# Changing a nanobody against Replication protein A 14 kDa subunit B-like

The target, Replication protein A 14 kDa subunit B-like from *Rubus argutus* (possibly one domain of it): MDTSNPSVFVNAELLRLYVGRQVRAVIQVVQSDPGIVIGKSTDDIQLIVKGTPPFPLTKFVEVIGIADSDKSIQASIWNNFGDSIDMHAYNQLCQLANGEFKHLFI

The starting binder, a 118-residue nanobody: EVQLVESGGGLVQPGGSLRLSCTASGMSLGLNIMGWYRQAPGNQRELAATITDRGSTNYADSVKGRFTISRDKNTVYLQMNSLKPEDTAVYYCHLDLVSSSYKIDEYWGQGTQVTVSS

The site lay mostly on strands of the target, where I36, I38 and I48 offered a hydrophobic patch among polar and charged residues such as Q31, D33, Q46 and K71. Numbering is sequential along each chain rather than by an antibody scheme.

All structures and binding effects described here were computed, and none was measured. Each trial changed one binder residue in the baseline, the best design up to that point.

## Trial 1: R54→P

When R54→P was applied in CDR2, predicted binding weakened sharply. Arginine had rested against target Q31, hydrogen-bonded to the backbone of target S32 and formed a salt bridge with target D33. The variant could not be placed reliably. Proline supplies neither charge nor hydrogen-bond donors, and may also have strained the loop.

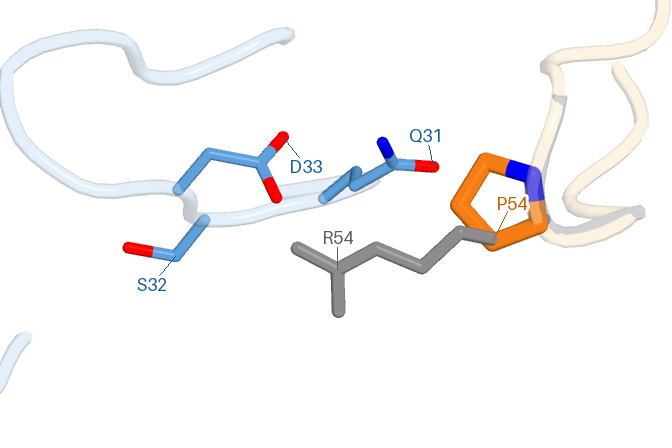
R54→P laid onto the baseline pose near Q31, S32 and D33, with the old side chain gray, the new one orange and target residues blue. Throughout, dashed lines are the polar contacts of just the one model drawn; the text counts only contacts that most of the models share.

## Trial 2: T50→H

Introducing T50→H in CDR2 gave much looser predicted binding. Threonine had hydrogen-bonded to target Q46, whereas the histidine variant had no dependable pose. Histidine can form hydrogen bonds too, but its larger ring probably did not suit the space.

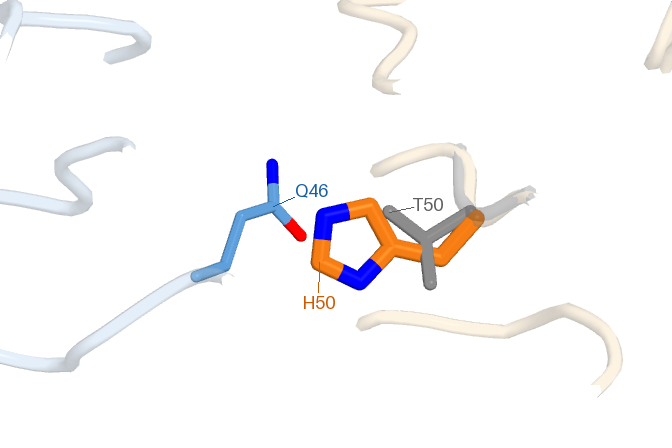
T50→H laid onto the baseline pose near target Q46.

## Trial 3: R54→K

Predicted binding after R54→K was about the same. Lysine kept the contact with target Q31 and the salt bridge to target D33, losing the backbone hydrogen bond to target S32. That bond therefore looked dispensable when a long, positive side chain remained. The baseline kept arginine.

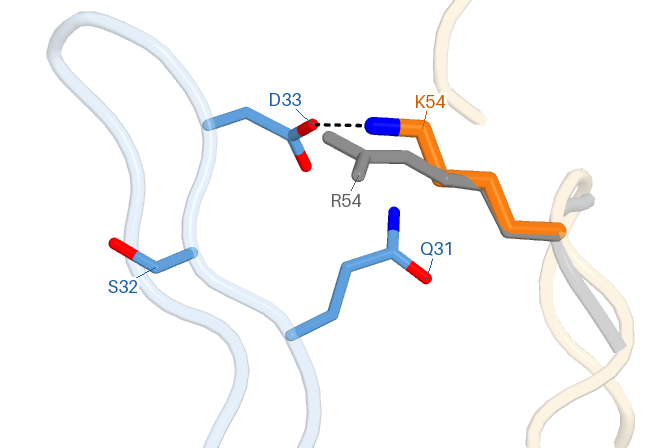
R54→K near target Q31, S32 and D33.

## Trial 4: Y59→N

With Y59→N in CDR2, the hold on the target was expected to stay much as it was. Neither residue touched the target consistently, which probably explained the indifference. The change was not kept.

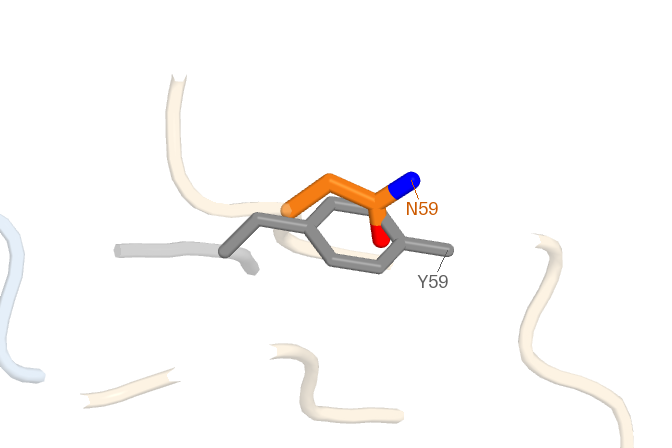
Y59→N, with no target residue close enough to be drawn.

## Trial 5: R54→L

Introducing R54→L loosened predicted binding greatly. Arginine's contacts with target Q31, S32 and D33 gave way to an uncertain placement. Leucine lacks proline's backbone constraint yet also fared badly, while lysine was tolerated, pointing to the positive charge facing target D33 as the important feature.

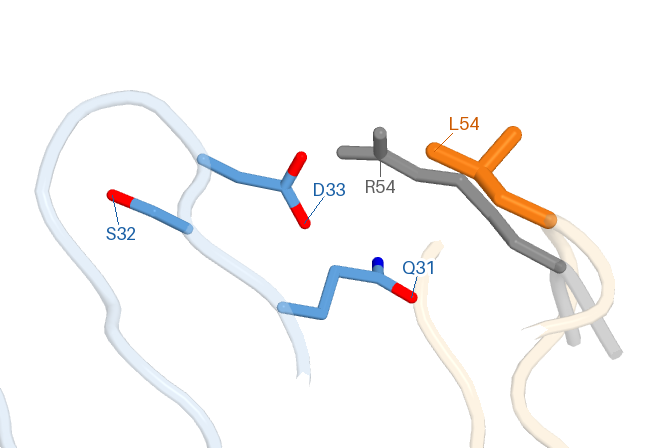
R54→L near target Q31, S32 and D33.

## Trial 6: I104→Y

Predicted binding after I104→Y in CDR3 was weaker. Isoleucine had nestled against target I48 and K71, but the tyrosine variant found no convincing position. A long aromatic ring with a polar tip may have fitted poorly where a compact hydrocarbon had sat.

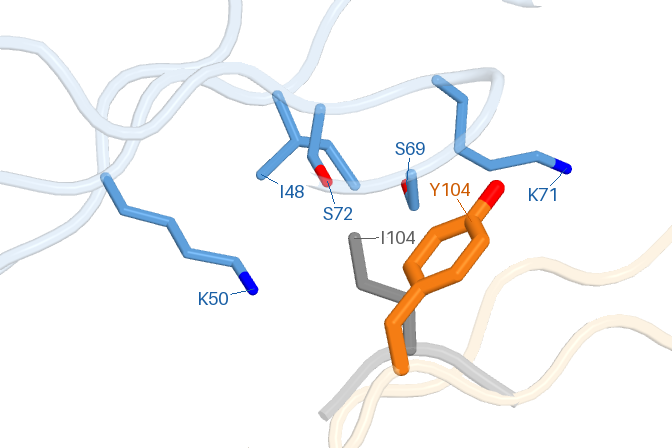
I104→Y laid onto the baseline pose near target I48, K50, S69, K71 and S72.

## Trial 7: S56→L

When S56→L was applied in CDR2, modelled binding weakened. Serine had only grazed target V30 and Q31, and the leucine variant could not be positioned with confidence. Such faint starting contacts did not explain the loss.

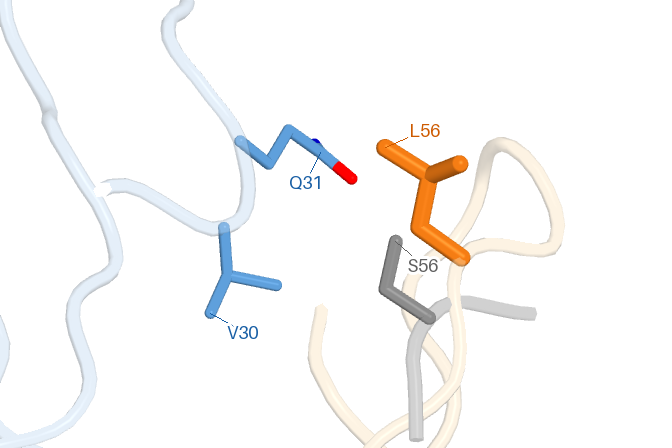
S56→L near target V30 and Q31.

## Trial 8: T50→I

Introducing T50→I gave looser predicted binding, though the drop was smaller than with histidine. Isoleucine shares threonine's branching but lacks the hydroxyl that bonded to target Q46, and the pose became uncertain. Both replacements suggested a preference for a small hydrogen-bonding residue.

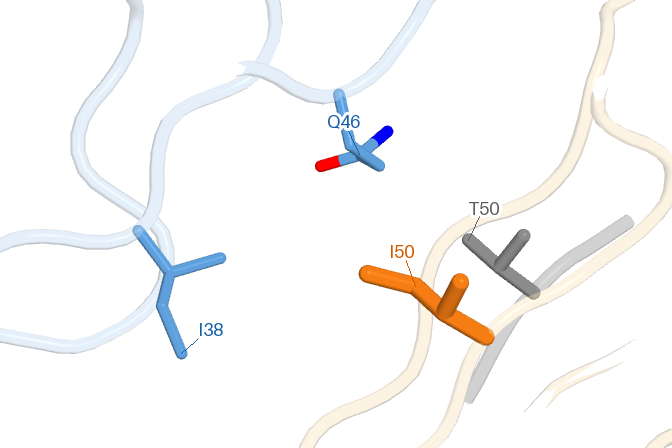
T50→I near target I38 and Q46.

## Trial 9: D53→F

Predicted binding after D53→F in CDR2 was far weaker. Aspartate had merely brushed target Q31, yet the variant had no trustworthy pose. The contacts left this unexplained, though a bulky, nonpolar ring might have disturbed the loop carrying binder T52 and R54.

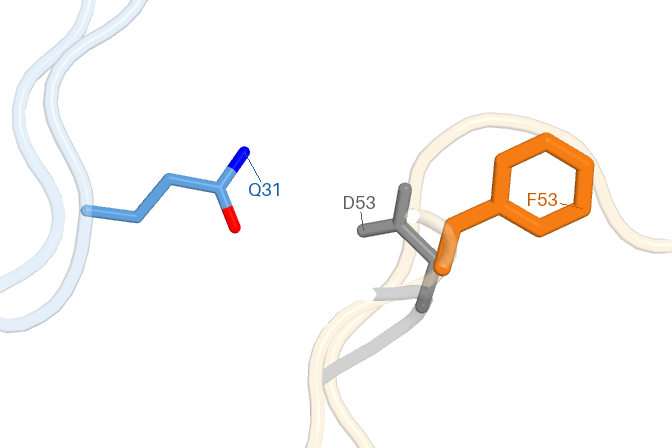
D53→F near target Q31.

## Trial 10: T52→V

With T52→V in CDR2, binding was expected to weaken greatly. Threonine had hydrogen-bonded to target Q31, and with valine the placement became unreliable. Valine is almost the same shape, with a methyl in place of the hydroxyl, so the comparison pointed to that hydroxyl as the missing piece.

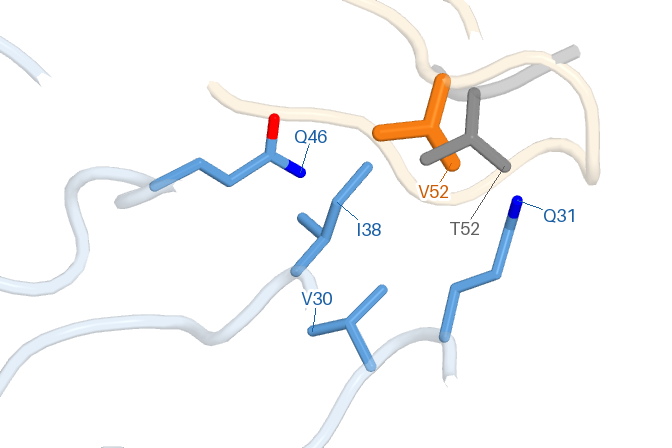
T52→V near target V30, Q31, I38 and Q46.

## Trial 11: V98→I

Introducing V98→I in CDR3 gave tighter predicted binding. Valine had scarcely reached target I36 and I48, whereas isoleucine, one carbon larger, settled against both. Covering more of this hydrophobic patch apparently outweighed the loss of a contact elsewhere, between binder N58 and target Q46. This variant became the baseline.

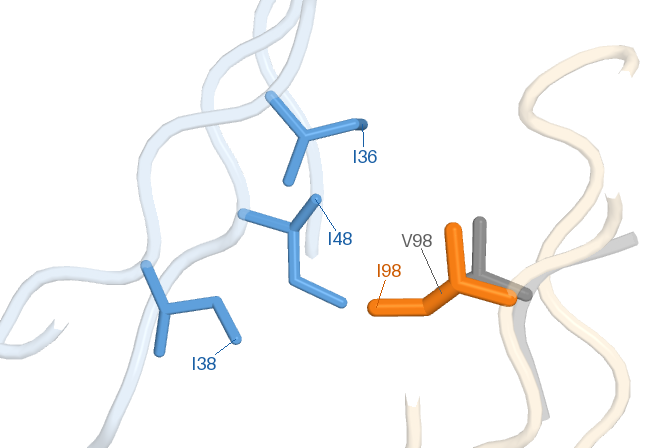
V98→I near target I36, I38 and I48.

## Trial 12: S56→K

Predicted binding after S56→K was stronger. Serine's glancing contact with target V30 and Q31 became firm packing against V30, with no salt bridge involved. Lysine's hydrocarbon stem may have supplied a fit that leucine's forked end had not. The change joined I98 in the baseline.

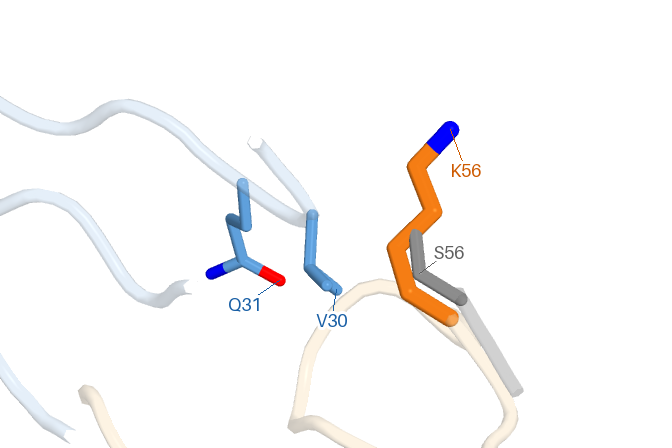
S56→K near target V30 and Q31.

## Trial 13: I33→T

When I33→T was applied in CDR1, predicted binding fell steeply. Binder I33 had pressed against target I38, while the threonine variant lacked a reliable pose. A shorter, polar side chain probably covered that hydrophobic surface poorly, so the baseline kept isoleucine.

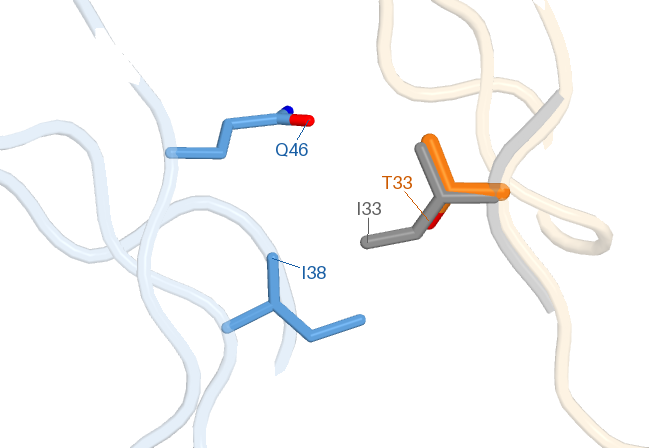
I33→T laid onto the baseline pose near target I38 and Q46.

## Trial 14: L31→V

Introducing L31→V in CDR1 tightened predicted binding. Leucine and valine both lay against target D33 and I36, so the contacts did not account for the gain. The smaller side chain may simply have fitted more comfortably. V31 was carried forward with K56 and I98.

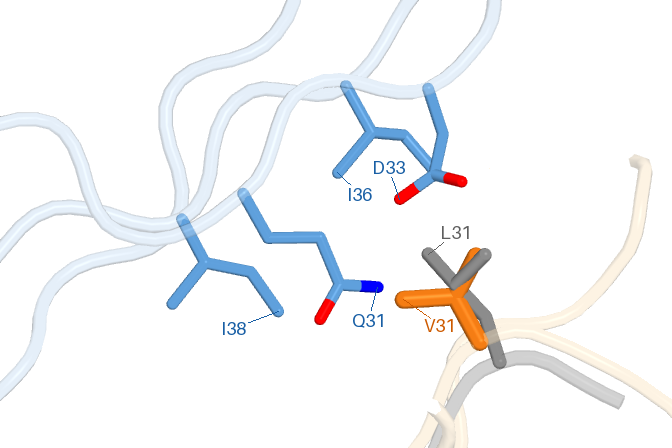
L31→V near target Q31, D33, I36 and I38.

## Trial 15: D96→G

Predicted binding after D96→G in CDR3 was much weaker. Aspartate had lain against target K71 and formed a salt bridge with it, and the glycine variant could not be placed dependably. Binder E106, which also paired with K71, apparently could not compensate, although glycine's flexibility may have added to the loss.

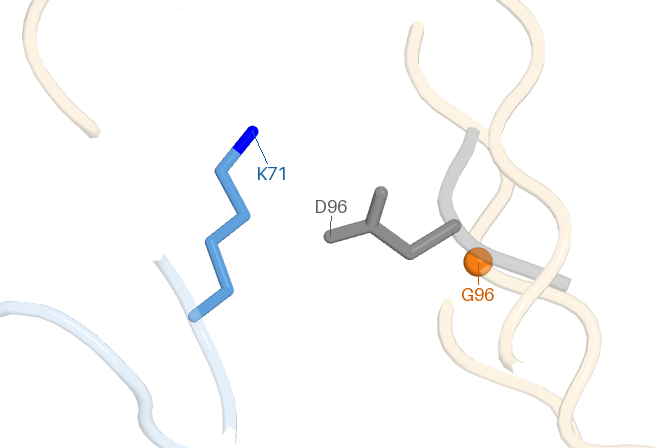
D96→G near target K71.

## Trial 16: T52→W

With T52→W, modelled binding weakened sharply. Threonine's hydrogen bond to target Q31 again gave way to an uncertain pose. Tryptophan may have crowded the site, but since the similarly sized valine had also done badly in threonine's place, the lost hydroxyl was the likelier common cause.

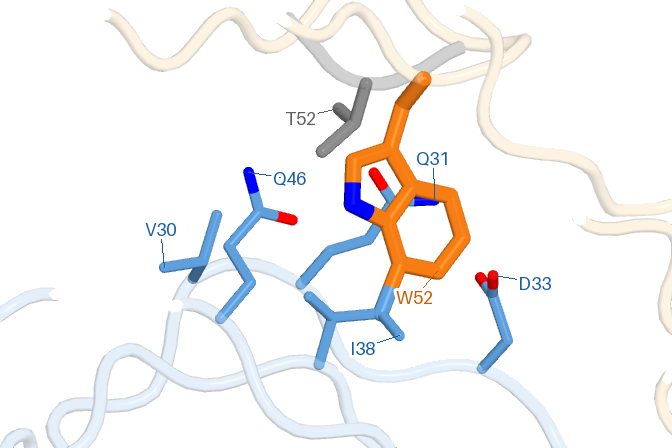
T52→W near target V30, Q31, D33, I38 and Q46.

## Trial 17: K56→I

Introducing K56→I left predicted binding roughly steady. Isoleucine met target V30 as lysine had, while binder I98 lost its contact with target I48. Positive charge thus seemed unnecessary here. Hydrophobicity alone was no guide either, given leucine's result in an earlier baseline, so shape probably mattered. Lysine stayed.

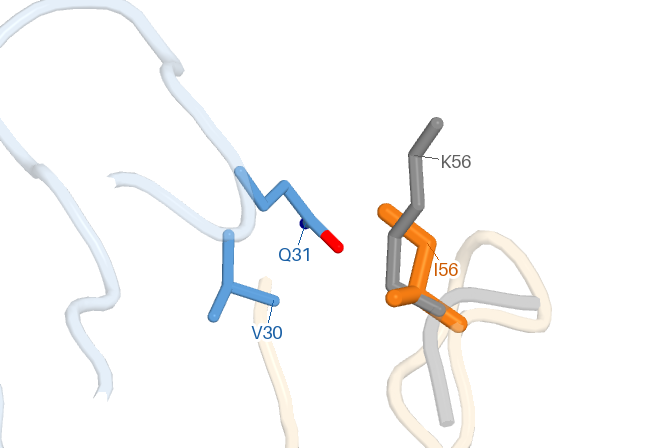
K56→I near target V30 and Q31.

## The resulting design

The best design overall combined L31→V, S56→K and V98→I: EVQLVESGGGLVQPGGSLRLSCTASGMSLGVNIMGWYRQAPGNQRELAATITDRGKTNYADSVKGRFTISRDKNTVYLQMNSLKPEDTAVYYCHLDLISSSYKIDEYWGQGTQVTVSS

Its predicted binding was far better than that of the starting nanobody, though its interface was modelled with only moderate confidence. In this model, binder D53 also hydrogen-bonded to target Q31, and binder Y102 lay along target G35, I36 and K50.

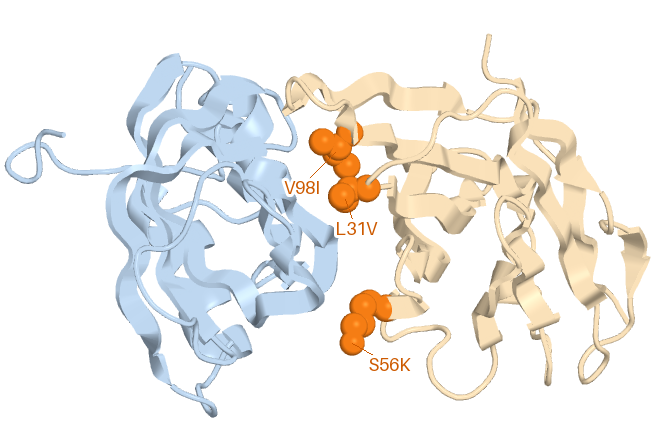
The whole final complex, with the target pale blue, the binder pale orange and the side chains that differ from the start as orange spheres.

## What this target wants from a binder

The predictions favored closely fitted aliphatic side chains over target I36, I38 and I48: valine at binder position 31 and isoleucine at 33, 98 and 104. At binder position 56, they favored packing against target V30, which either lysine or isoleucine provided.

Around that patch, they favored complementary polar groups. Threonines at binder positions 50 and 52 hydrogen-bonded to target Q46 and Q31, with binder D53 also meeting Q31. Arginine or lysine at binder position 54 paired with target D33, and binder D96 paired with target K71. Binder Y102 and E106 contacted the target as well, but were never varied.

The changes to avoid, by these predictions, were removing the hydroxyls at binder positions 50 and 52 or the charges at 54 and 96, putting threonine at 33 or leucine at 56, and placing bulky rings at 50, 52, 53 or 104.